# Changes to a nanobody against CusF

The target is the copper binding protein CusF from Alphaproteobacteria: MKKILPAILLAIATAGASQPAFAHGATQPKHGGIVSMSGETLFELVNAPTGIQLFVVDDDEPVVATAMTAKLSLDAGGKTQNIMLKPAAGNRFDGPVLKLKPGAKLGVLVIDKTSQAHLGTTFIIK

The starting nanobody, numbered sequentially like the target: EVQLVESGGGLVQPGGSLRLSCAASGRTEDINVAGWFRQAPGKGRELVASILLGAFVSYYPDSVEGRFTISRDNAKRMVYLQMNSLRAEDTAVYYCAADPNYGRRSRYYYWGQGTQVTVSS

Computed backbone of the complex, before any changes:
């Protein structure tokens, strides 16, 4: 169907002015990053000046970052770099400052330490 | 549906190497993860390798890290497990598994029949 990650606009003031909130699209970023959905798991990646931040929501519930391990894998031009993220407050995982080129593929793997559930997705950097 | 068939098992001496193959057929375009599990007599199945298809991200437990490598060949619809520096405790039936999605569980939907690996002097 449609995969609409950006582009939720608040429609303003046509005749009547009681438009409901906008069409339900794909998920919107909560932290100003890029979003990817895999199954029922939503991942948001923020390339902040202080470093990479990953936010994970599973089945509409923020995960507990300290209960999980998280890894990023970069594959640009056939070279793979693995970066372990550190759990932070809430559902955030923190990583180093990365220089991400357009077109780069960024793999995400998050594993629940107890259940061994694997949560993951691929980001393609614009 | 998806069918998985393992091959490459056998008898090998300690310190030796073996490569397992997993051939996938059917509607494989929806598969997002593949993995290898093993089950020794009297034990439960344990994950020994997994790979996020298309993201080049793999996982190994400590017991096999550095010795086992999972890989794939998209054109042949194959997933491999290269096992090096084999030990007696690696003796088990090895299963290929695949799943269309990740979730909160580490359950894979599709499973092969298994292939026996025996590491013995």
């Amino acid at each position: 169907m449609k995969k609409i990650l950006p582009a939720i606009l608040l429609a303003i003031a046509t005749a009547g002015a009681s438009q409901p909130a906008f069409a339900h699209g794909a998920t919107q970023p909560k932290h100003g990053g890029i979003v990817s959905m895999s199954g029922e798991t939503l991942f948001e990646l923020v390339n902040a000046p202080t470093g990479i931040q990953l936010f994970v929501v599973d089945d509409d519930e923020p995960v507990v970052a300290t209960a999980m391990t998280a890894k990023l894998s970069l594959d640009a031009g056939g070279k793979t770099q693995n970066i372990m993220l550190k759990p932070a407050a809430g559902n955030r995982f923190d990583g180093p400052v990365l220089k991400l080129k357009p077109g780069a593929k960024l793999g995400v793997l998050v594993i629940d330490k107890t259940s061994q559930a694997h949560l993951g997705t691929t980001f393609i950097i614009k | 549906e998806v069918q998985l068939v393992e091959s490459g098992g056998g008898l090998v001496q300690p310190g030796g190497s073996l490569r397992l193959s997993c051939a996938a057929s059917g509607r494989t375009e929806d598969i997002n993860v593949a993995g290898w599990f093993r089950q020794a007599p009297g034990k439960g199945r344990e994950l020994v390798a997994s790979i996020l298809l298309g993201a080049f991200v793999s996982y190994y437990p400590d017991s096999v890290e550095g010795r086992f490598t999972i890989s794939r060949d998209n054109a042949k619809r194959m997933v491999y497990l290269q096992m090096n520096s084999l030990r007696a405790e690696d003796t088990a039936v090895y299963y290929c598994a695949a799943d269309p999605n990740y979730g909160r569980r580490s359950r894979y939907y599709y499973w092969g029949q298994g292939t026996q690996v025996t590491v013995s002097s």

All structures and binding effects here are predicted by computation, not measured in a laboratory.

1. The starting binder has no reliable pose, so its CDR2 residue G54 and CDR3 residue Y102 have no assignable contacts. What does G54→H + Y102→M do to affinity? Prediction: nothing meaningful. The pose stays uncertain, and the start remains the working design.

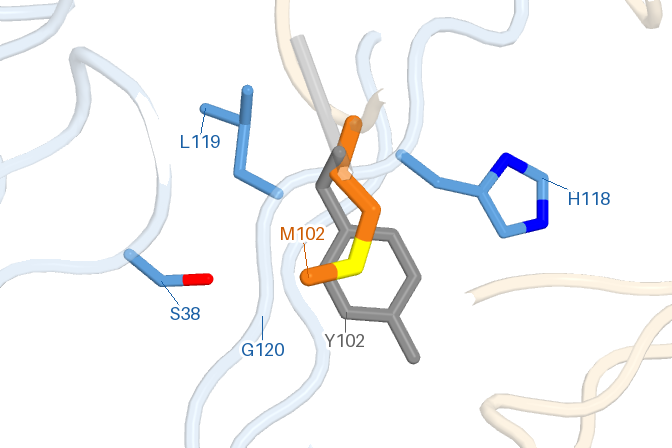
Y102→M near target S38 and H118 to G120, with the old side chain gray, the new one orange and target residues blue. Dashes in these pictures mark polar contacts in a single prediction; the discussion ignores those that don't recur across predictions.

2. Binder L52 in CDR2 and R105 in CDR3 also lack known partners. Does L52→Y + R105→L leave affinity intact? Prediction: no, it drops. Without a dependable pose, contacts cannot say why.

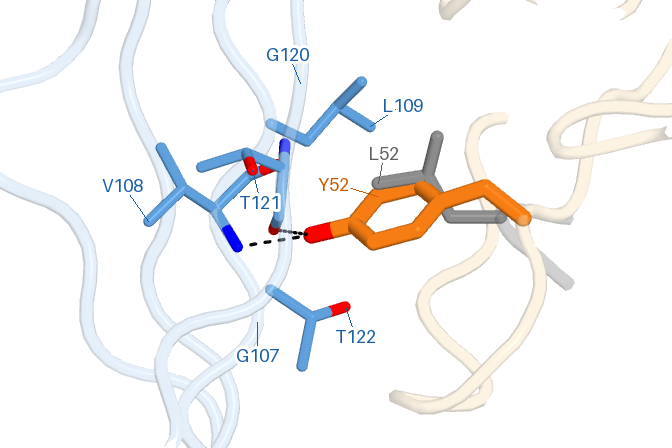
L52→Y near target G107 to L109 and G120 to T122.

3. Binder A55 and S106, in the same two loops, are likewise unplaced. Is the A55→I + S106→N mutant worse at binding than the working design? Prediction: yes, it is worse. Its placement is too uncertain to blame either change.

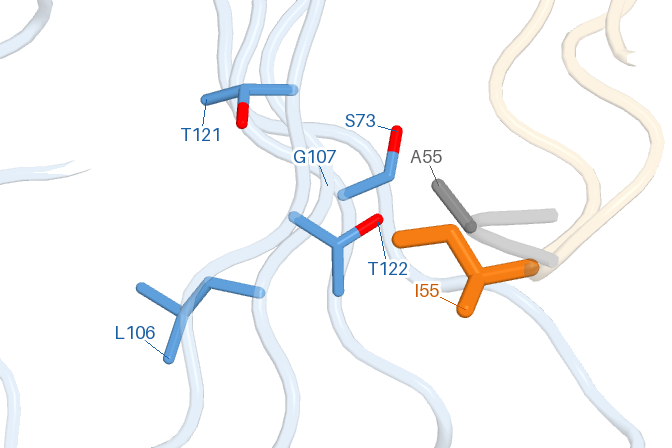
A55→I near target S73, G107 and T122.

4. How does Y102→D + R104→K, at two CDR3 positions without established contacts, affect the bound state? Prediction: it is essentially unaltered. Adding a negative charge and exchanging one basic residue for another leaves the pose unresolved.

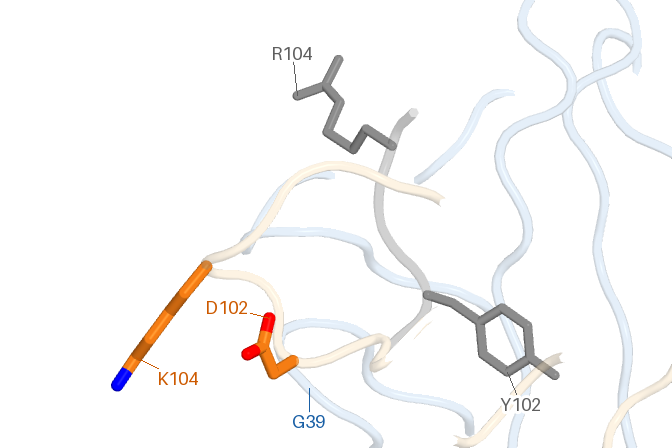
Y102→D + R104→K near target G39.

5. Binder S106 and Y108 in CDR3 have no defined partners either. Might S106→G + Y108→F make a weaker binder? Prediction: a stronger one, in fact, and it becomes the working design. A pose emerges, with F108 against target H118 and G106 brushing target S115 to A117. Shedding two hydroxyls may ease the loop's approach, though the changes cannot be credited separately.

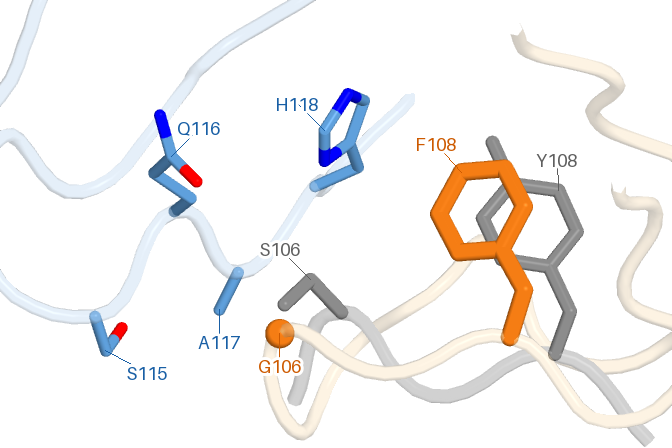
S106→G + Y108→F beside target S115 to H118.

6. Binder S50 in CDR2 rests against target H118 and hydrogen bonds to it. In what direction, if any, does S50→L move binding? Prediction: downward, and the pose becomes unreliable. Leucine cannot make that bond and probably crowds the histidine.

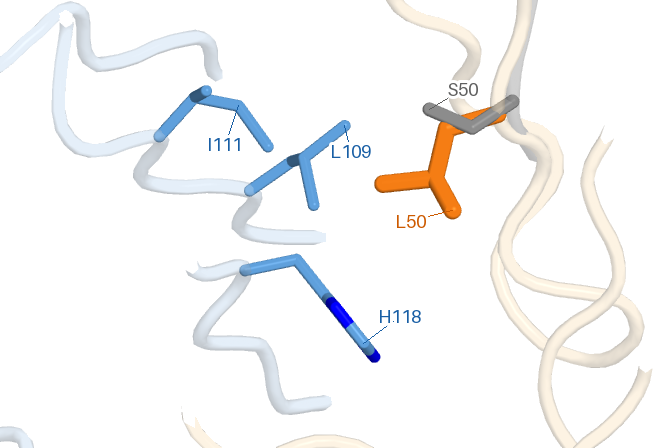
S50→L near target L109, I111 and H118.

7. Binder G54 makes a backbone hydrogen bond to target K105, while P100 in CDR3 has no lasting contact. What does G54→S + P100→S do to affinity? Prediction: raises it, so both changes stay. S54 keeps the backbone bond and adds a hydrogen bond to target T122. Nearby, binder F56 gains packing on target D75 and T80, and binder V57 on target L72. The new bond may help, but S100 could contribute indirectly despite having no steady partner.

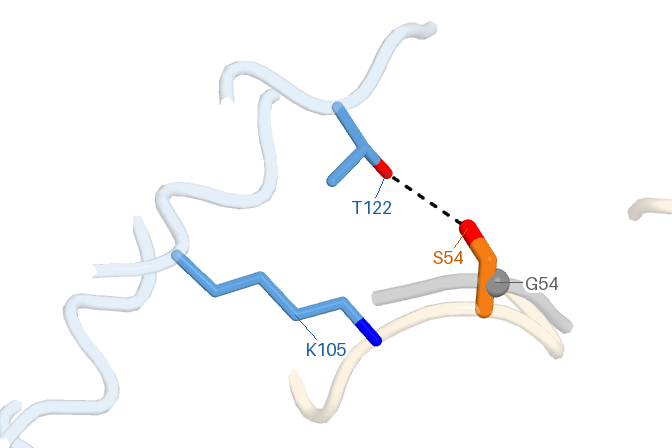
G54→S with target K105 and T122.

8. Binder F56 in CDR2 now lies against target D75 and T80. Does F56→R leave affinity intact? Prediction: yes, it is intact, and the working design keeps F56. Arginine packs only on T80 and forms no salt bridge with D75. The ring appears dispensable.

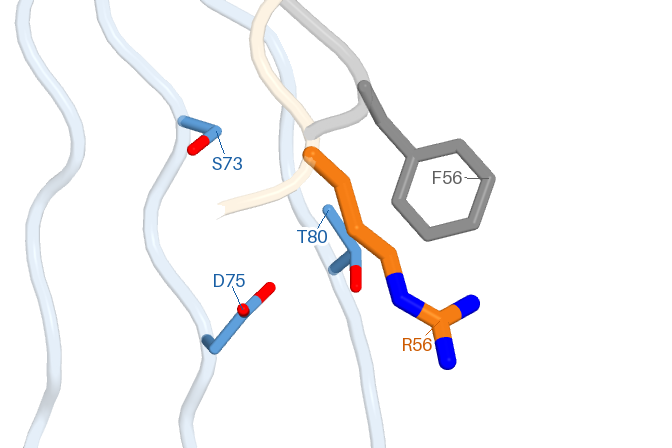
F56→R near target S73, D75 and T80.

9. With that ring still on target D75 and T80, is the F56→T mutant worse at binding? Prediction: no, it is better, and it is carried forward. T56 hydrogen bonds to target S73 and binder V57 gains packing on target V108, although binder R104 stops packing on target E40. A short hydroxyl side chain seems to suit this polar strand better than phenylalanine or arginine.

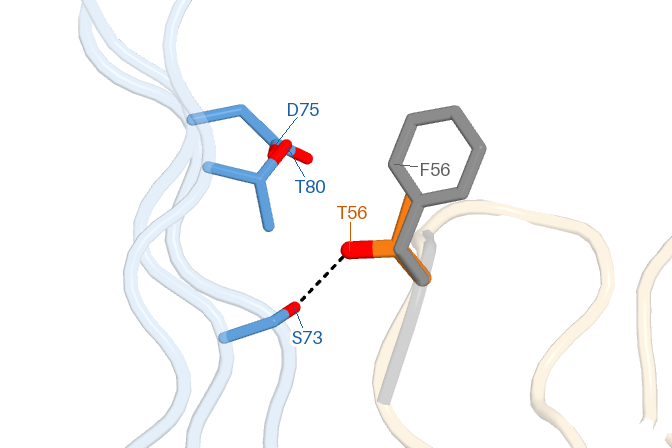
F56→T near target S73, D75 and T80.

10. Binder S50 bonds to target H118, and S54 to target K105 and T122. How would you characterise the effect of S50→R + S54→F on the bound state? Prediction: it is greatly destabilised, with no credible pose left. Both changes put bulk where a small hydroxyl made a bond, and either could be responsible.

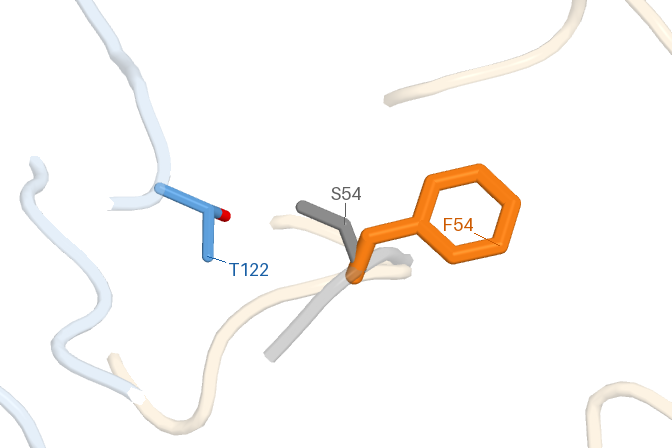
S54→F near target T122, overlaid on the working design's pose.

11. Binder R104 forms salt bridges with target E40 and D58. Does R104→Q weaken the binder? Prediction: yes, severely. Q104 hydrogen bonds to target T41 and pairs backbones with target H118. Despite some new packing elsewhere, binder T56 loses its bond to target S73, and binder V57 its contact with target V108. Arginine's pairing with the acidic residues probably helps hold this pose.

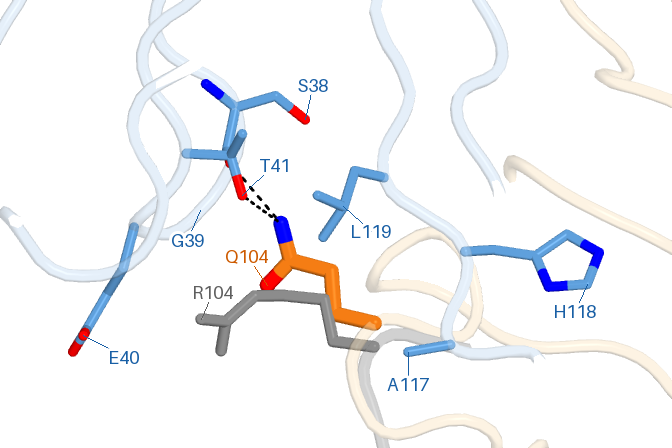
Target S38 to T41 and A117 to L119 around R104→Q.

12. Binder L52 packs on target L109 and G120, while R104 bridges target E40 and D58. Which way, if any, does L52→G + R104→K move binding? Prediction: sharply downward. The pose shifts, neither new residue holds a contact, and binder V57 loses its backbone bond to target S73. Glycine removes hydrophobic packing, and lysine may lack arginine's reach, but their shares are unknown. Lysine's earlier harmless appearance came before there was a clear pose to disturb.

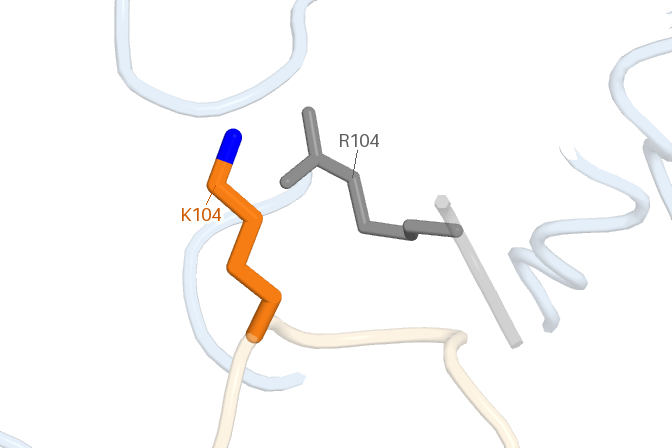
R104→K, with no target residue close enough to be drawn.

13. Binder R105 has no persistent contact with the target. What does R105→G do to affinity? Prediction: raises it, giving a new working design. The binder repositions, with G105 grazing target D58 and A117 to L119. Binder R104 trades its salt bridge with target D58 for one with target D59, and binder Y59 meets target K71. Removing a large side chain may let CDR3 settle closer.

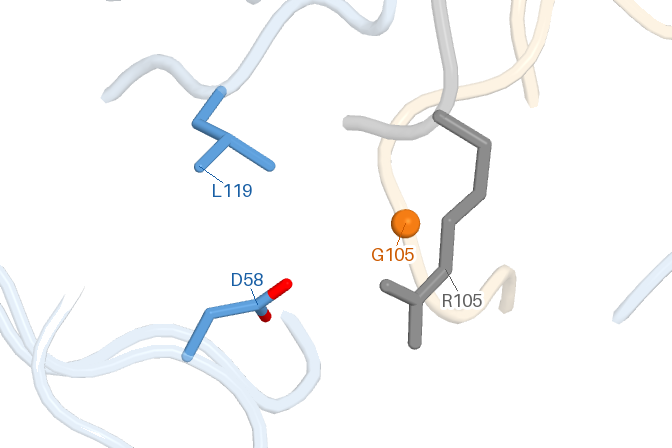
R105→G near target D58 and L119.

14. Binder N32 in CDR1 hydrogen bonds to the backbone of target G120. Does N32→Y leave affinity intact? Prediction: no, it falls steeply. Tyrosine bonds to the backbone of target H118 instead, while packing is lost between binder V57, Y59 and R104 and target V108, K71 and D59, respectively. The larger ring probably disturbs the fit.

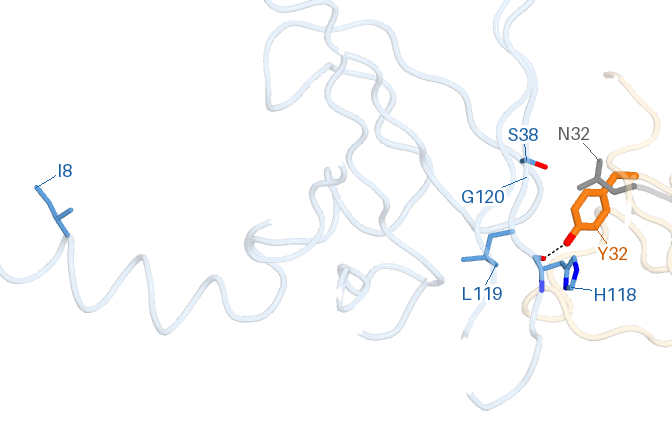
N32→Y near target I8, S38 and H118 to G120.

15. Binder Y110 in CDR3 makes no steady contact. Is the Y110→Q mutant worse at binding? Prediction: no, it is equivalent, and Y110 stays. Glutamine finds no partner either. Binder N101 gains a backbone bond with target G39, while binder R104 loses its bridge to target D59, so that bridge may not be essential.

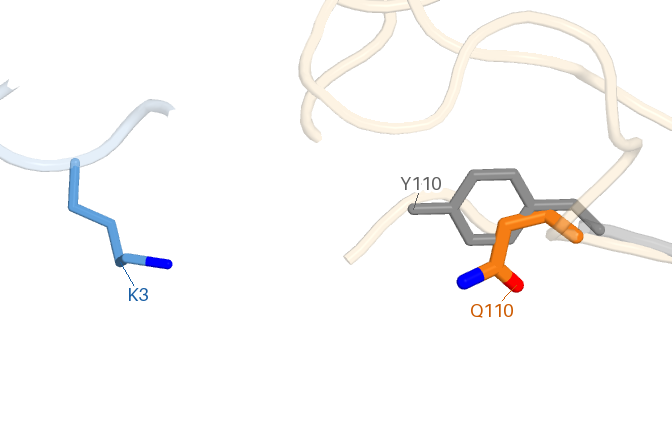
Y110→Q near target K3.

16. Binder Y102 also has no lasting partner. How does Y102→I affect the bound state? Prediction: its stability is about the same, and the change is not kept. Isoleucine stays unengaged, and packing on target K71 and D59 lapses elsewhere at no evident cost. This position seems tolerant.

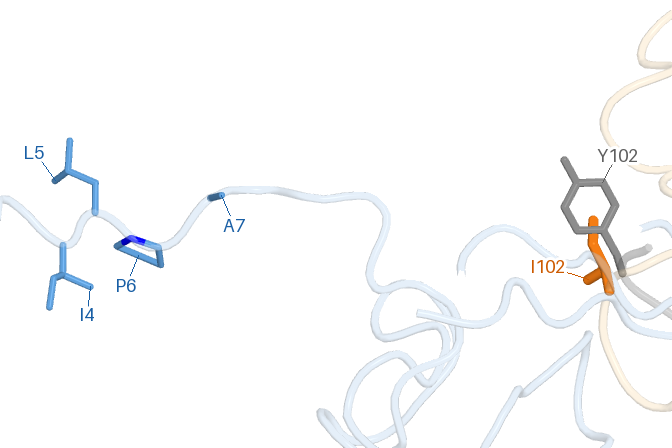
Y102→I near target I4 to A7.

17. In CDR2, binder I51 just reaches target L109. V57 nestles among target K71 to S73 and G107 to L109, with a backbone bond to S73. Might I51→V + V57→A make a weaker binder? Prediction: yes, far weaker, with no trustworthy pose. Trimming the well-packed valine is the likelier cause, though it is not tested alone.

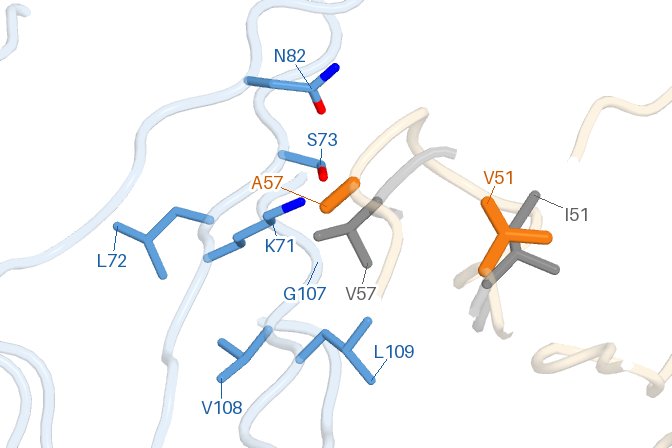
I51→V + V57→A near target K71 to S73 and G107 to L109.

18. Binder V33 in CDR1 packs on target H118, which D99 in CDR3 touches lightly. Binder A55 skims target S73, K105, G107 and T122. In what direction, if any, does V33→I + A55→S + D99→V move binding? Prediction: upward, and all three are kept. I33 extends its packing to target L109 and L119, S55 hydrogen bonds to target S73, and V99 still only grazes target H118. Packing on target K71 by binder Y59 and on target D59 by binder R104 is lost. Fuller hydrophobic contact and the added bond plausibly help, but no change is isolated.

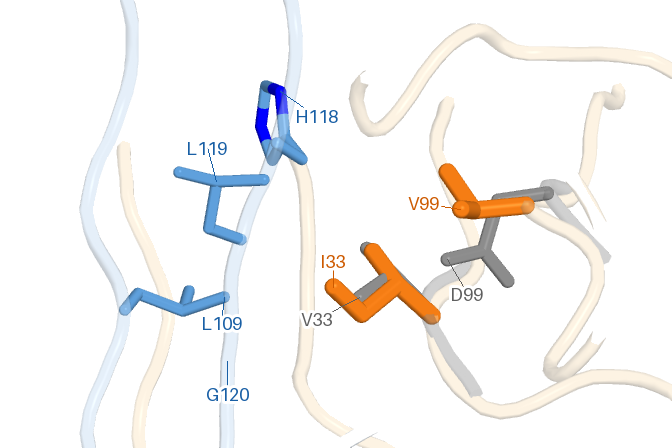
V33→I + D99→V beside target L109 and H118 to G120.

This last mutant is the best overall, with a confidently modelled interface and far better predicted binding than the start. It carries V33→I + G54→S + A55→S + F56→T + D99→V + P100→S + R105→G + S106→G + Y108→F.

Its sequence is: EVQLVESGGGLVQPGGSLRLSCAASGRTEDINIAGWFRQAPGKGRELVASILLSSTVSYYPDSVEGRFTISRDNAKRMVYLQMNSLRAEDTAVYYCAAVSNYGRGGRFYYWGQGTQVTVSS

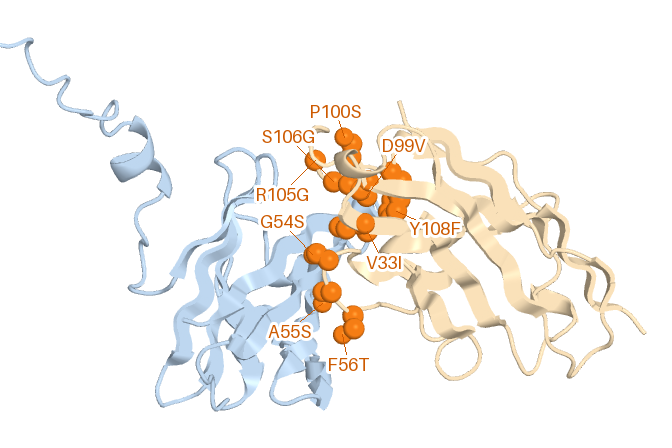
The final complex, with the target pale blue, the binder pale orange and side chains that differ from the start as orange spheres.

What does this target want from a binder? The predictions favor hydrophobic side chains across its strands: binder I33, L52 and V57 converge on target L109, while binder Y59 covers target T69 and I111. Target H118 is the other hub, packed by binder I33, framework L47 and F108, hydrogen bonded by binder S50, and paired backbone to backbone with binder G106.

They also favor small hydroxyl side chains in CDR2, with S54 reaching target T122, and S55 or T56 reaching target S73. Backbone bonds from binder S54, V57 and S58 to target K105, S73 and K71, respectively, complete the attachment. In CDR3, the models prefer glycine at 105 and arginine at 104, although R104's partners vary and it is not among the final model's main contacts.

The predictions argue against bulk at binder positions 32 and 50 and, less certainly because the changes come in pairs, against bulk at 54 or trimming L52 and V57. Binder positions 102 and 110 appear to offer little to gain.